Researcher: What surface does this antibody Fv cover on its target, a VapC family toxin from an Actinomycetota type II toxin-antitoxin system?

Target: MLVIDASATTALCLAEDGFDLVSDTLVAPMLLRSEVLSALQGMQWRREIDPRLADIGVDRLLAAPVRLVRRLEVWRRARDVAQSLGWAKTYDAEYVALAQLHAVPLLTIDDRMRRRVESLIQVRTPSDLPR

Starting design: VH: DVQLQESGPSLVKPSQTLSLTCSVTGDSITFGSRSWIRKFPGNRLEYMGYVLFGRWIIYNPSLKSRISITRDTSKNQYYLDLNSVTTEDTATYYCANRKLEYWGQGTLVTVSA VL: DIVLTQSPATLSVTPGNSVSLSCRASQSVDKRLHWYQQKSHESPRLLIKFADELQSGIPSRFSGSGSGTDFTLSINSVETEDFGMYFCQQSYGRILTFGGGTKLEIK

This is the structural model for those sequences.
Amino acid sequence: MLVIDASATTALCLAEDGFDLVSDTLVAPMLLRSEVLSALQGMQWRREIDPRLADIGVDRLLAAPVRLVRRLEVWRRARDVAQSLGWAKTYDAEYVALAQLHAVPLLTIDDRMRRRVESLIQVRTPSDLPR
Amino acid sequence: DVQLQESGPSLVKPSQTLSLTCSVTGDSITFGSRSWIRKFPGNRLEYMGYVLFGRWIIYNPSLKSRISITRDTSKNQYYLDLNSVTTEDTATYYCANRKLEYWGQGTLVTVSA
Amino acid sequence: DIVLTQSPATLSVTPGNSVSLSCRASQSVDKRLHWYQQKSHESPRLLIKFADELQSGIPSRFSGSGSGTDFTLSINSVETEDFGMYFCQQSYGRILTFGGGTKLEIK
């Protein structure tokens, strides 16, 4: 089981191989969908992807094999995490909180995210995945 | 039709960096996973790694400290850099998609003093 | 790494006869095993995907079977253009691996 963030999820939604690149059970906070949808819209706005690919990405997001977790404990812990790391915002801390609550690693391709949270949780990159 | 073409030097000296380019026509590299494979003398094939979106990167652990796969979507090209080569890196290098359905012609790179 | 062992290393056959090539994986790869042909001075060509699915444009005399760890490529009535190297490849693991190859040569 892995917690997956928006950076990794966006890449998988747009990849021709899709979620076949990851064999682990994937979990995320409820906000994942909003973050990935916003990332896809931003990429289209900046002309990094065309509208047809953005539509495919959205369809893949909605069908993605990611279990969205809605638990009040995630939000309580996310605030504690943000305070301990000196963060003004709690969005990224929800992923850390979920990883702590399930005692599982976070999968990310955002190097800044990795560096900021690796003291609190195990972080995996694509090169660390078993399959 | 999708076509892949490897380009780069055919001779590299030991300790140098081997640098190859894959030029792709008939498909955009932006969305696809893009791979490098090599074939040693004696017909042994080795998967070197792939890149997806420039940030989802997988390298063969045997090459991890020496290999870099990058891309330039504006040129529809992706690249292999292999640092600190030895004569054991002499091989024919292929670019391909991750599913290995489309292969380039291959380019022989000899590492020799 | 998932090791693929191909046998035999060399197979001599008279055109018109049928042959079978073996690939064994060090662990289960389910049906994520693929077969390639490589002739002299050519790039590898995909023949069979997912153990038994014939790739478009490949003659029906080629077929594949197996799952898990034991896989077979069969060539019914070998033709002269079939001589060359044959490789199996797995896509189950994070790093794709190839078998050592079987050379199919004229007897």

Modeller: It covers helices and loops that mix hydrophobic and charged side chains. All structures and binding outcomes here come from computation, not experiment. Numbering is sequential along each chain, and antibody residues are marked heavy or light. Each variant is built on and compared with the template, the best design so far.

Researcher: What does heavy p.Thr30Asp/p.Tyr50Arg do?

Modeller: Heavy Thr30 grazes target Glu48, and heavy Tyr50 grazes target Leu21. The variant scores below the template and has no reliable pose. Placing charges beside an acid and a leucine could be responsible.

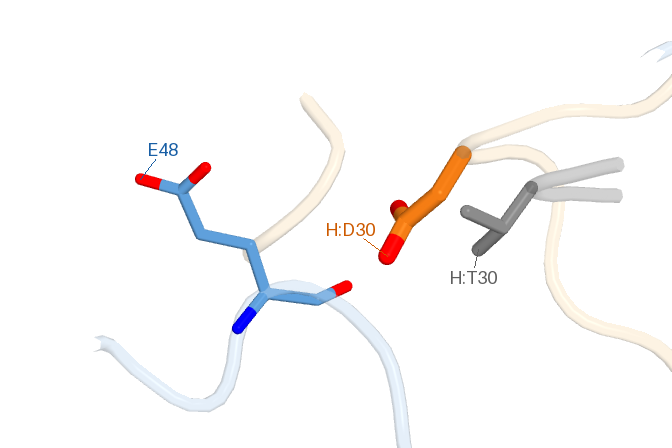
Heavy p.Thr30Asp near target Glu48, with the old side chain gray, the new one orange and the target blue. In every panel, a dashed line is a polar contact in that particular model; the text follows the consensus of the predictions, so the two can differ.

Researcher: And heavy p.Phe31Leu/p.Arg98Glu?

Modeller: Heavy Phe31 rests against target Ile49 and Leu53, while heavy Arg98 touches target Leu21 and forms a salt bridge with Asp17. This is a far poorer predicted binder, with uncertain placement. Charge repulsion and reduced packing may both contribute.

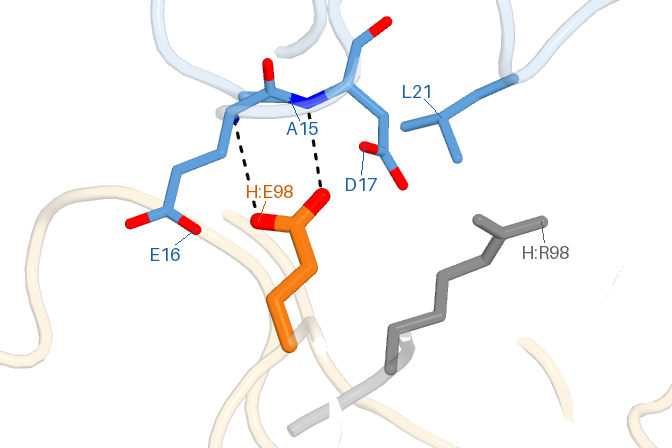
Heavy p.Arg98Glu near target Glu16, Asp17 and Leu21.

Researcher: What about heavy p.Arg98Tyr alone?

Modeller: Replacing that arginine beside target Asp17 and Leu21 makes the modelled interaction weaker. No dependable pose emerges, but the result suggests that the positive charge is useful.

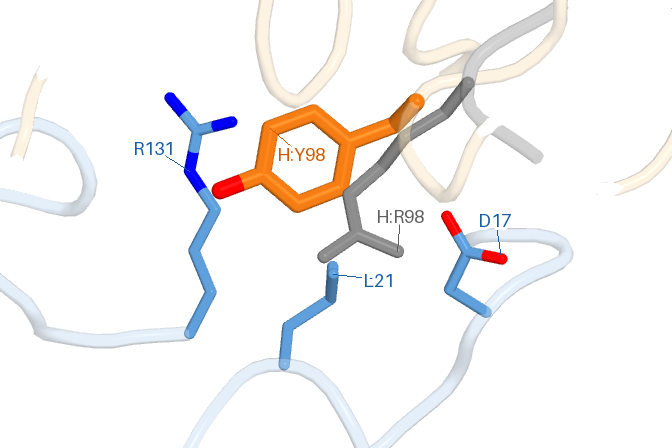
Heavy p.Arg98Tyr with target Asp17, Leu21 and Arg131.

Researcher: How does light p.Arg94Tyr fare?

Modeller: Light Arg94 hydrogen-bonds to the target backbone at Ser127 and Leu129 and lies against Arg131. The variant greatly outperforms the template in silico and takes its place. The tyrosine packs against target Val22, Asp24, Leu129 and Pro130, hydrogen-bonding to the Ser23 and Asp24 backbone and the Asp24 side chain. That apparently outweighs losing the heavy Arg98 salt bridge and the contacts of light Tyr92 with target Arg131.

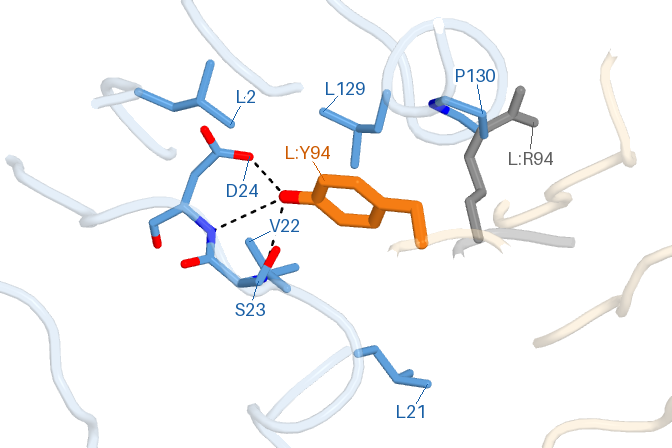
Light p.Arg94Tyr among target Val22, Ser23, Asp24, Leu129 and Pro130.

Researcher: What happens with heavy p.Gly32His?

Modeller: Heavy Gly32 only just reaches target Glu16. The variant scores about level with the template, which stays. The pose shifts and the histidine meets target Ile49, while heavy Ser33 gains a hydrogen bond to target Glu16 and heavy Phe31 loses one. The changes seem to cancel.

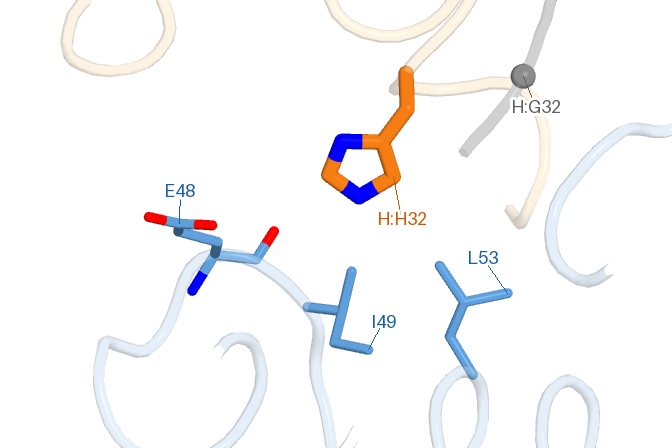
Heavy p.Gly32His near target Ile49 and Leu53, with the old binder laid onto the new pose.

Researcher: And light p.Tyr94Lys?

Modeller: Light Tyr94 spans the target segments around Asp24 and Pro130. With lysine, the modelled interaction gets weaker. It bonds to the backbone of target Ser127 and Leu129, as arginine did, which probably cannot make up for the lost links around Asp24.

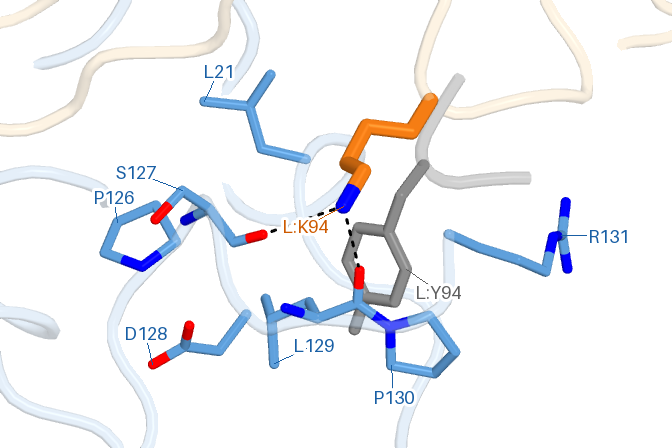
Light p.Tyr94Lys beside target Ser127, Leu129 and Arg131.

Researcher: What of heavy p.Leu52Tyr/p.Trp56Thr?

Modeller: Heavy Leu52 touches target Ala15, and heavy Trp56 nestles among target Ala8, Ala11, Leu12, Leu21, Val22, Ile109 and Pro126. The pair scores far below the template, without a trustworthy pose. Threonine may underfill that hydrophobic patch, and tyrosine may crowd its neighbours.

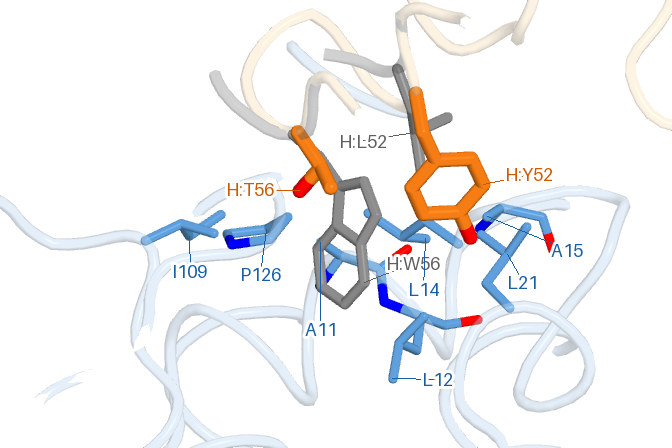
Heavy p.Leu52Tyr/p.Trp56Thr, laid onto the earlier pose, with target Leu12, Ala15 and Ile109.

Researcher: How about heavy p.Phe53Asn with light p.Tyr94Ile?

Modeller: Heavy Phe53 covers target Ala11 and Leu14, and light Tyr94 bonds to target Asp24. The result is a much poorer predicted binder whose placement is unclear. Losing either aromatic ring could explain it.

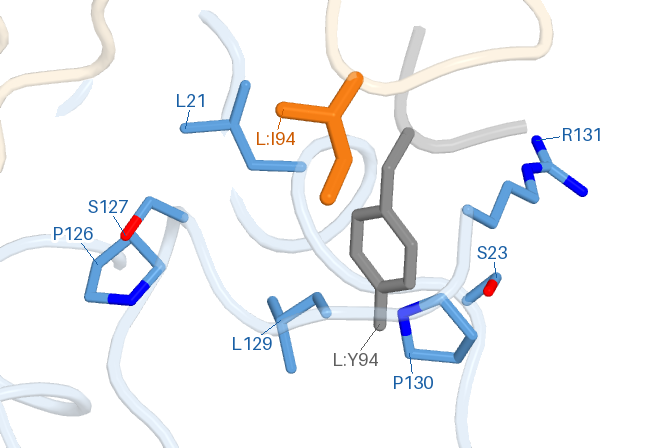
Light p.Tyr94Ile with target Ser23, Leu129 and Pro130.

Researcher: And heavy p.Tyr50Arg/p.Phe53Gln?

Modeller: Heavy Tyr50 now leans on target Leu21, and heavy Phe53 on target Ala11 and Leu14. The variant underperforms badly in silico and finds no convincing pose. Polar replacements probably suit these nonpolar partners poorly, though their effects cannot be separated.

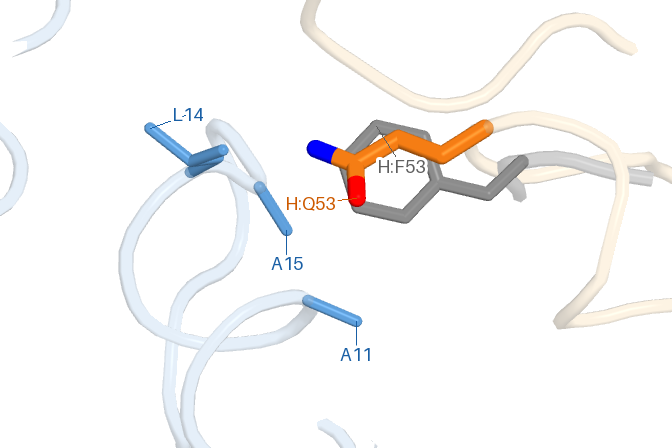
Heavy p.Phe53Gln facing target Ala11, Leu14 and Ala15.

Researcher: What does heavy p.Trp56Ala do?

Modeller: Heavy Trp56 fills the patch around target Leu12, Ile109 and Pro126. The modelled interaction gets much weaker, and the pose becomes unreliable. This single replacement points to the large indole ring as an anchor that a methyl group cannot match.

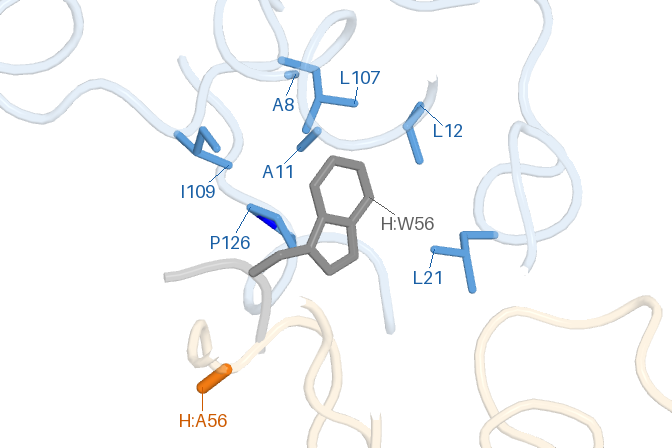
Heavy p.Trp56Ala, laid onto the earlier pose, among target Leu12, Ile109 and Pro126.

Researcher: What about heavy p.Gly32Lys/p.Lys99Arg?

Modeller: Heavy Gly32 brushes target Glu16, and heavy Lys99 lies against target Asp17. This is a better predicted binder and becomes the template. Heavy Lys32 forms a salt bridge with target Glu16, heavy Arg99 with target Asp17, and the unchanged heavy Lys64 with target Asp128. Better charge pairing is the likely reason, though neither replacement is isolated.

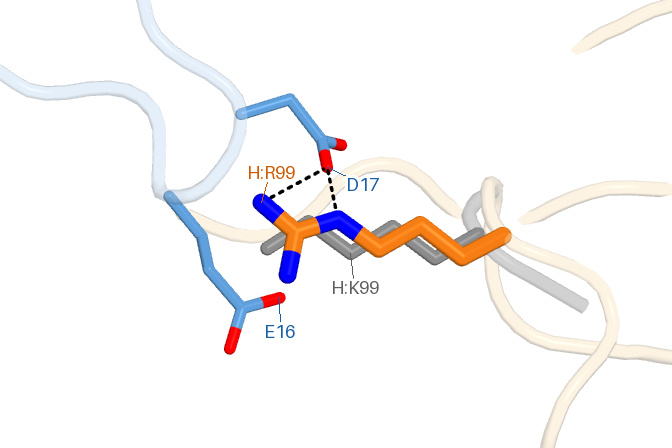
Heavy p.Lys99Arg beside target Glu16 and Asp17.

Researcher: And heavy p.Ile58Val with light p.Asp52Ser?

Modeller: Heavy Ile58 touches target Pro126 and Pro130, while light Asp52 has no consistent partner. The variant scores below the template. Valine keeps only target Pro126, a loss that a new salt bridge between heavy Arg55 and target Asp111 apparently fails to offset.

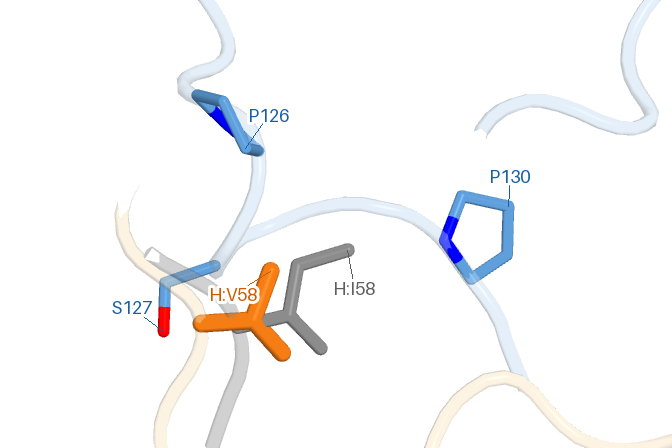
Heavy p.Ile58Val with target Pro126 and Pro130.

Researcher: How does heavy p.Ser33Ala with light p.Tyr94Val compare?

Modeller: Heavy Ser33 skims target Asp17 and Leu21, and light Tyr94 sits between target Asp24 and Pro130. In silico, the pair underperforms by a wide margin. Alanine still skims target Asp17, but valine packs only against target Arg131, making the missing tyrosine the likelier cause.

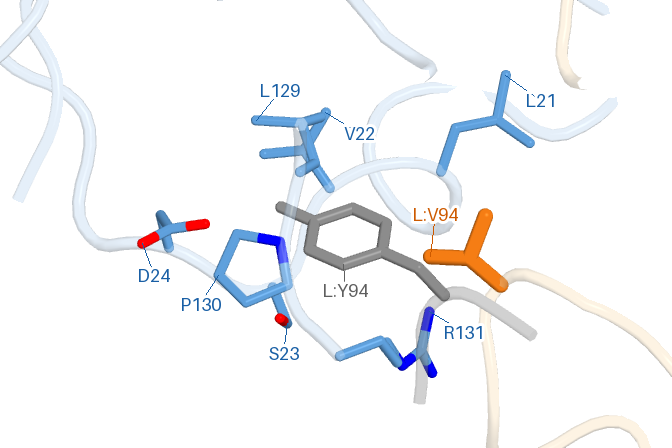
Light p.Tyr94Val near target Asp24, Pro130 and Arg131.

Researcher: And light p.Tyr94Val by itself?

Modeller: The same tyrosine contacts are at stake, and the variant scores far below the template. Valine scarcely reaches target Leu129 and Arg131. This replacement alone is enough for a large loss, probably because valine is short and lacks a hydroxyl.

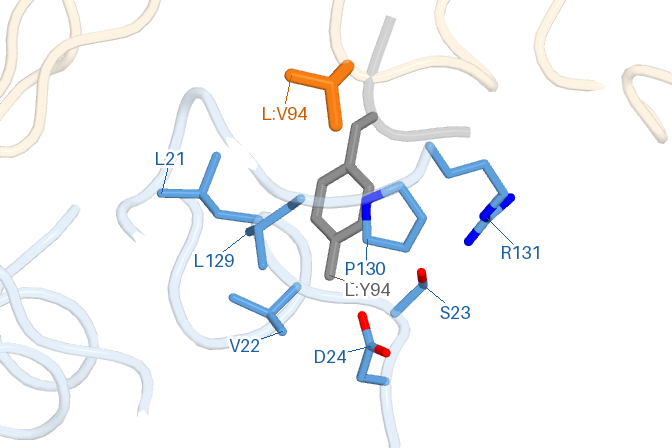
Light p.Tyr94Val with target Asp24, Leu129 and Arg131.

Researcher: What about heavy p.Ile58Val by itself?

Modeller: Heavy Ile58 spans target Pro126 and Pro130, and shortening it gives a far poorer predicted binder. Target Pro130 loses contact with this position, heavy Pro61 and light Ile95, so one methyl group may support a wider cluster. The contacts do not settle why the drop is milder alongside light p.Asp52Ser.

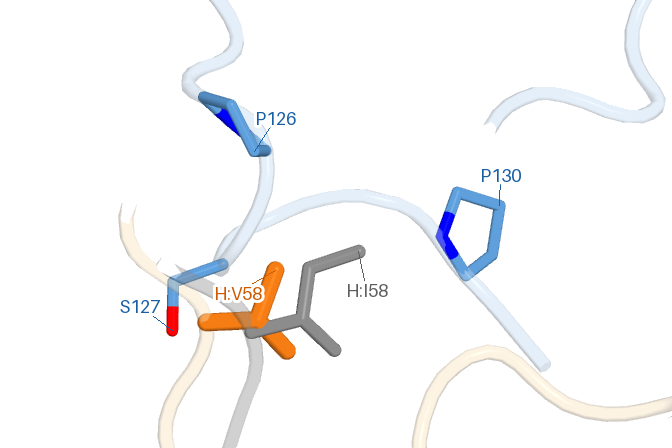
Heavy p.Ile58Val beside target Pro126, Ser127 and Pro130.

Researcher: And heavy p.Ser33Ala/p.Arg55Asn?

Modeller: Heavy Ser33 lightly touches target Asp17 and Leu21, and heavy Arg55 now only grazes target Ile109, Asp110 and Pro126. The modelled interaction gets much stronger, and both replacements enter the template. Asparagine packs against target Ile109 and hydrogen-bonds to its backbone, while alanine makes little contact. The shorter polar side chain plausibly fits better, but alanine may contribute too.

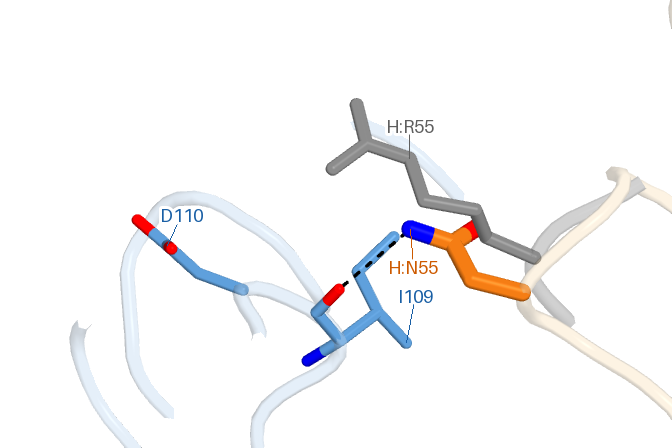
Heavy p.Arg55Asn next to target Ile109 and Asp110.

Researcher: What does heavy p.Leu52His with light p.Tyr94Asn do?

Modeller: Heavy Leu52 rests on target Ala15, and light Tyr94 contacts target Val22 through Asp24, Leu129 and Pro130. The variant scores far below the template and cannot be placed reliably. Both replacements probably sacrifice hydrophobic packing.

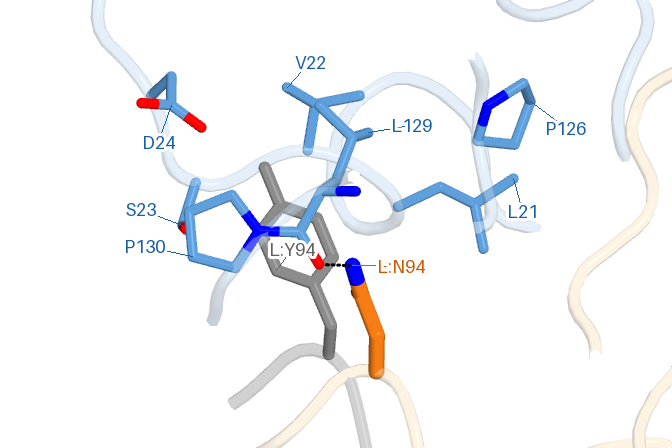
Light p.Tyr94Asn among target Val22, Asp24 and Pro130.

Researcher: Which design is best overall?

Modeller: It carries heavy p.Gly32Lys/p.Ser33Ala/p.Arg55Asn/p.Lys99Arg and light p.Arg94Tyr. It is a far better predicted binder than the start, with a confidently modelled interface.

Final design: VH: DVQLQESGPSLVKPSQTLSLTCSVTGDSITFKARSWIRKFPGNRLEYMGYVLFGNWIIYNPSLKSRISITRDTSKNQYYLDLNSVTTEDTATYYCANRRLEYWGQGTLVTVSA VL: DIVLTQSPATLSVTPGNSVSLSCRASQSVDKRLHWYQQKSHESPRLLIKFADELQSGIPSRFSGSGSGTDFTLSINSVETEDFGMYFCQQSYGYILTFGGGTKLEIK

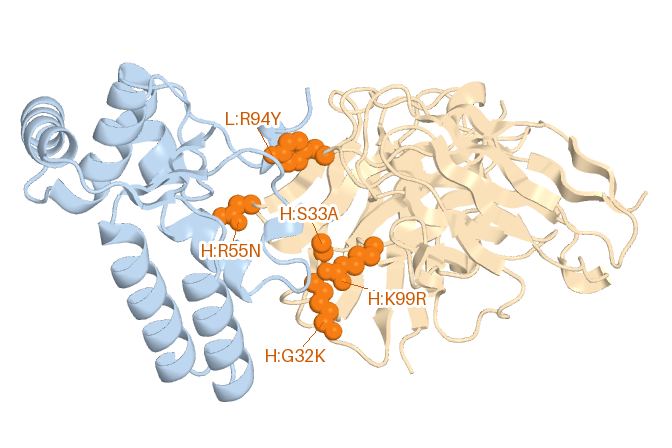
The final complex, with the target pale blue, the binder pale orange and side chains that differ from the start as orange spheres.

Researcher: What does this target want from a binder?

Modeller: The predictions favor tryptophan at heavy 56 in the hydrophobic patch, isoleucine at heavy 58 across the target prolines, and tyrosine at light 94 for packing and hydrogen bonds around target Asp24. They also favor positive side chains at heavy 32, 98 and 99, facing target Glu16, Asp17 and Asp20, and asparagine at heavy 55 together with alanine at heavy 33. Paired replacements suggest keeping the aromatic or hydrophobic residues at heavy 31, 50, 52 and 53. The models argue against shrinking the anchors, putting polar groups on the nonpolar patch, or bringing negative charge to the acidic loop.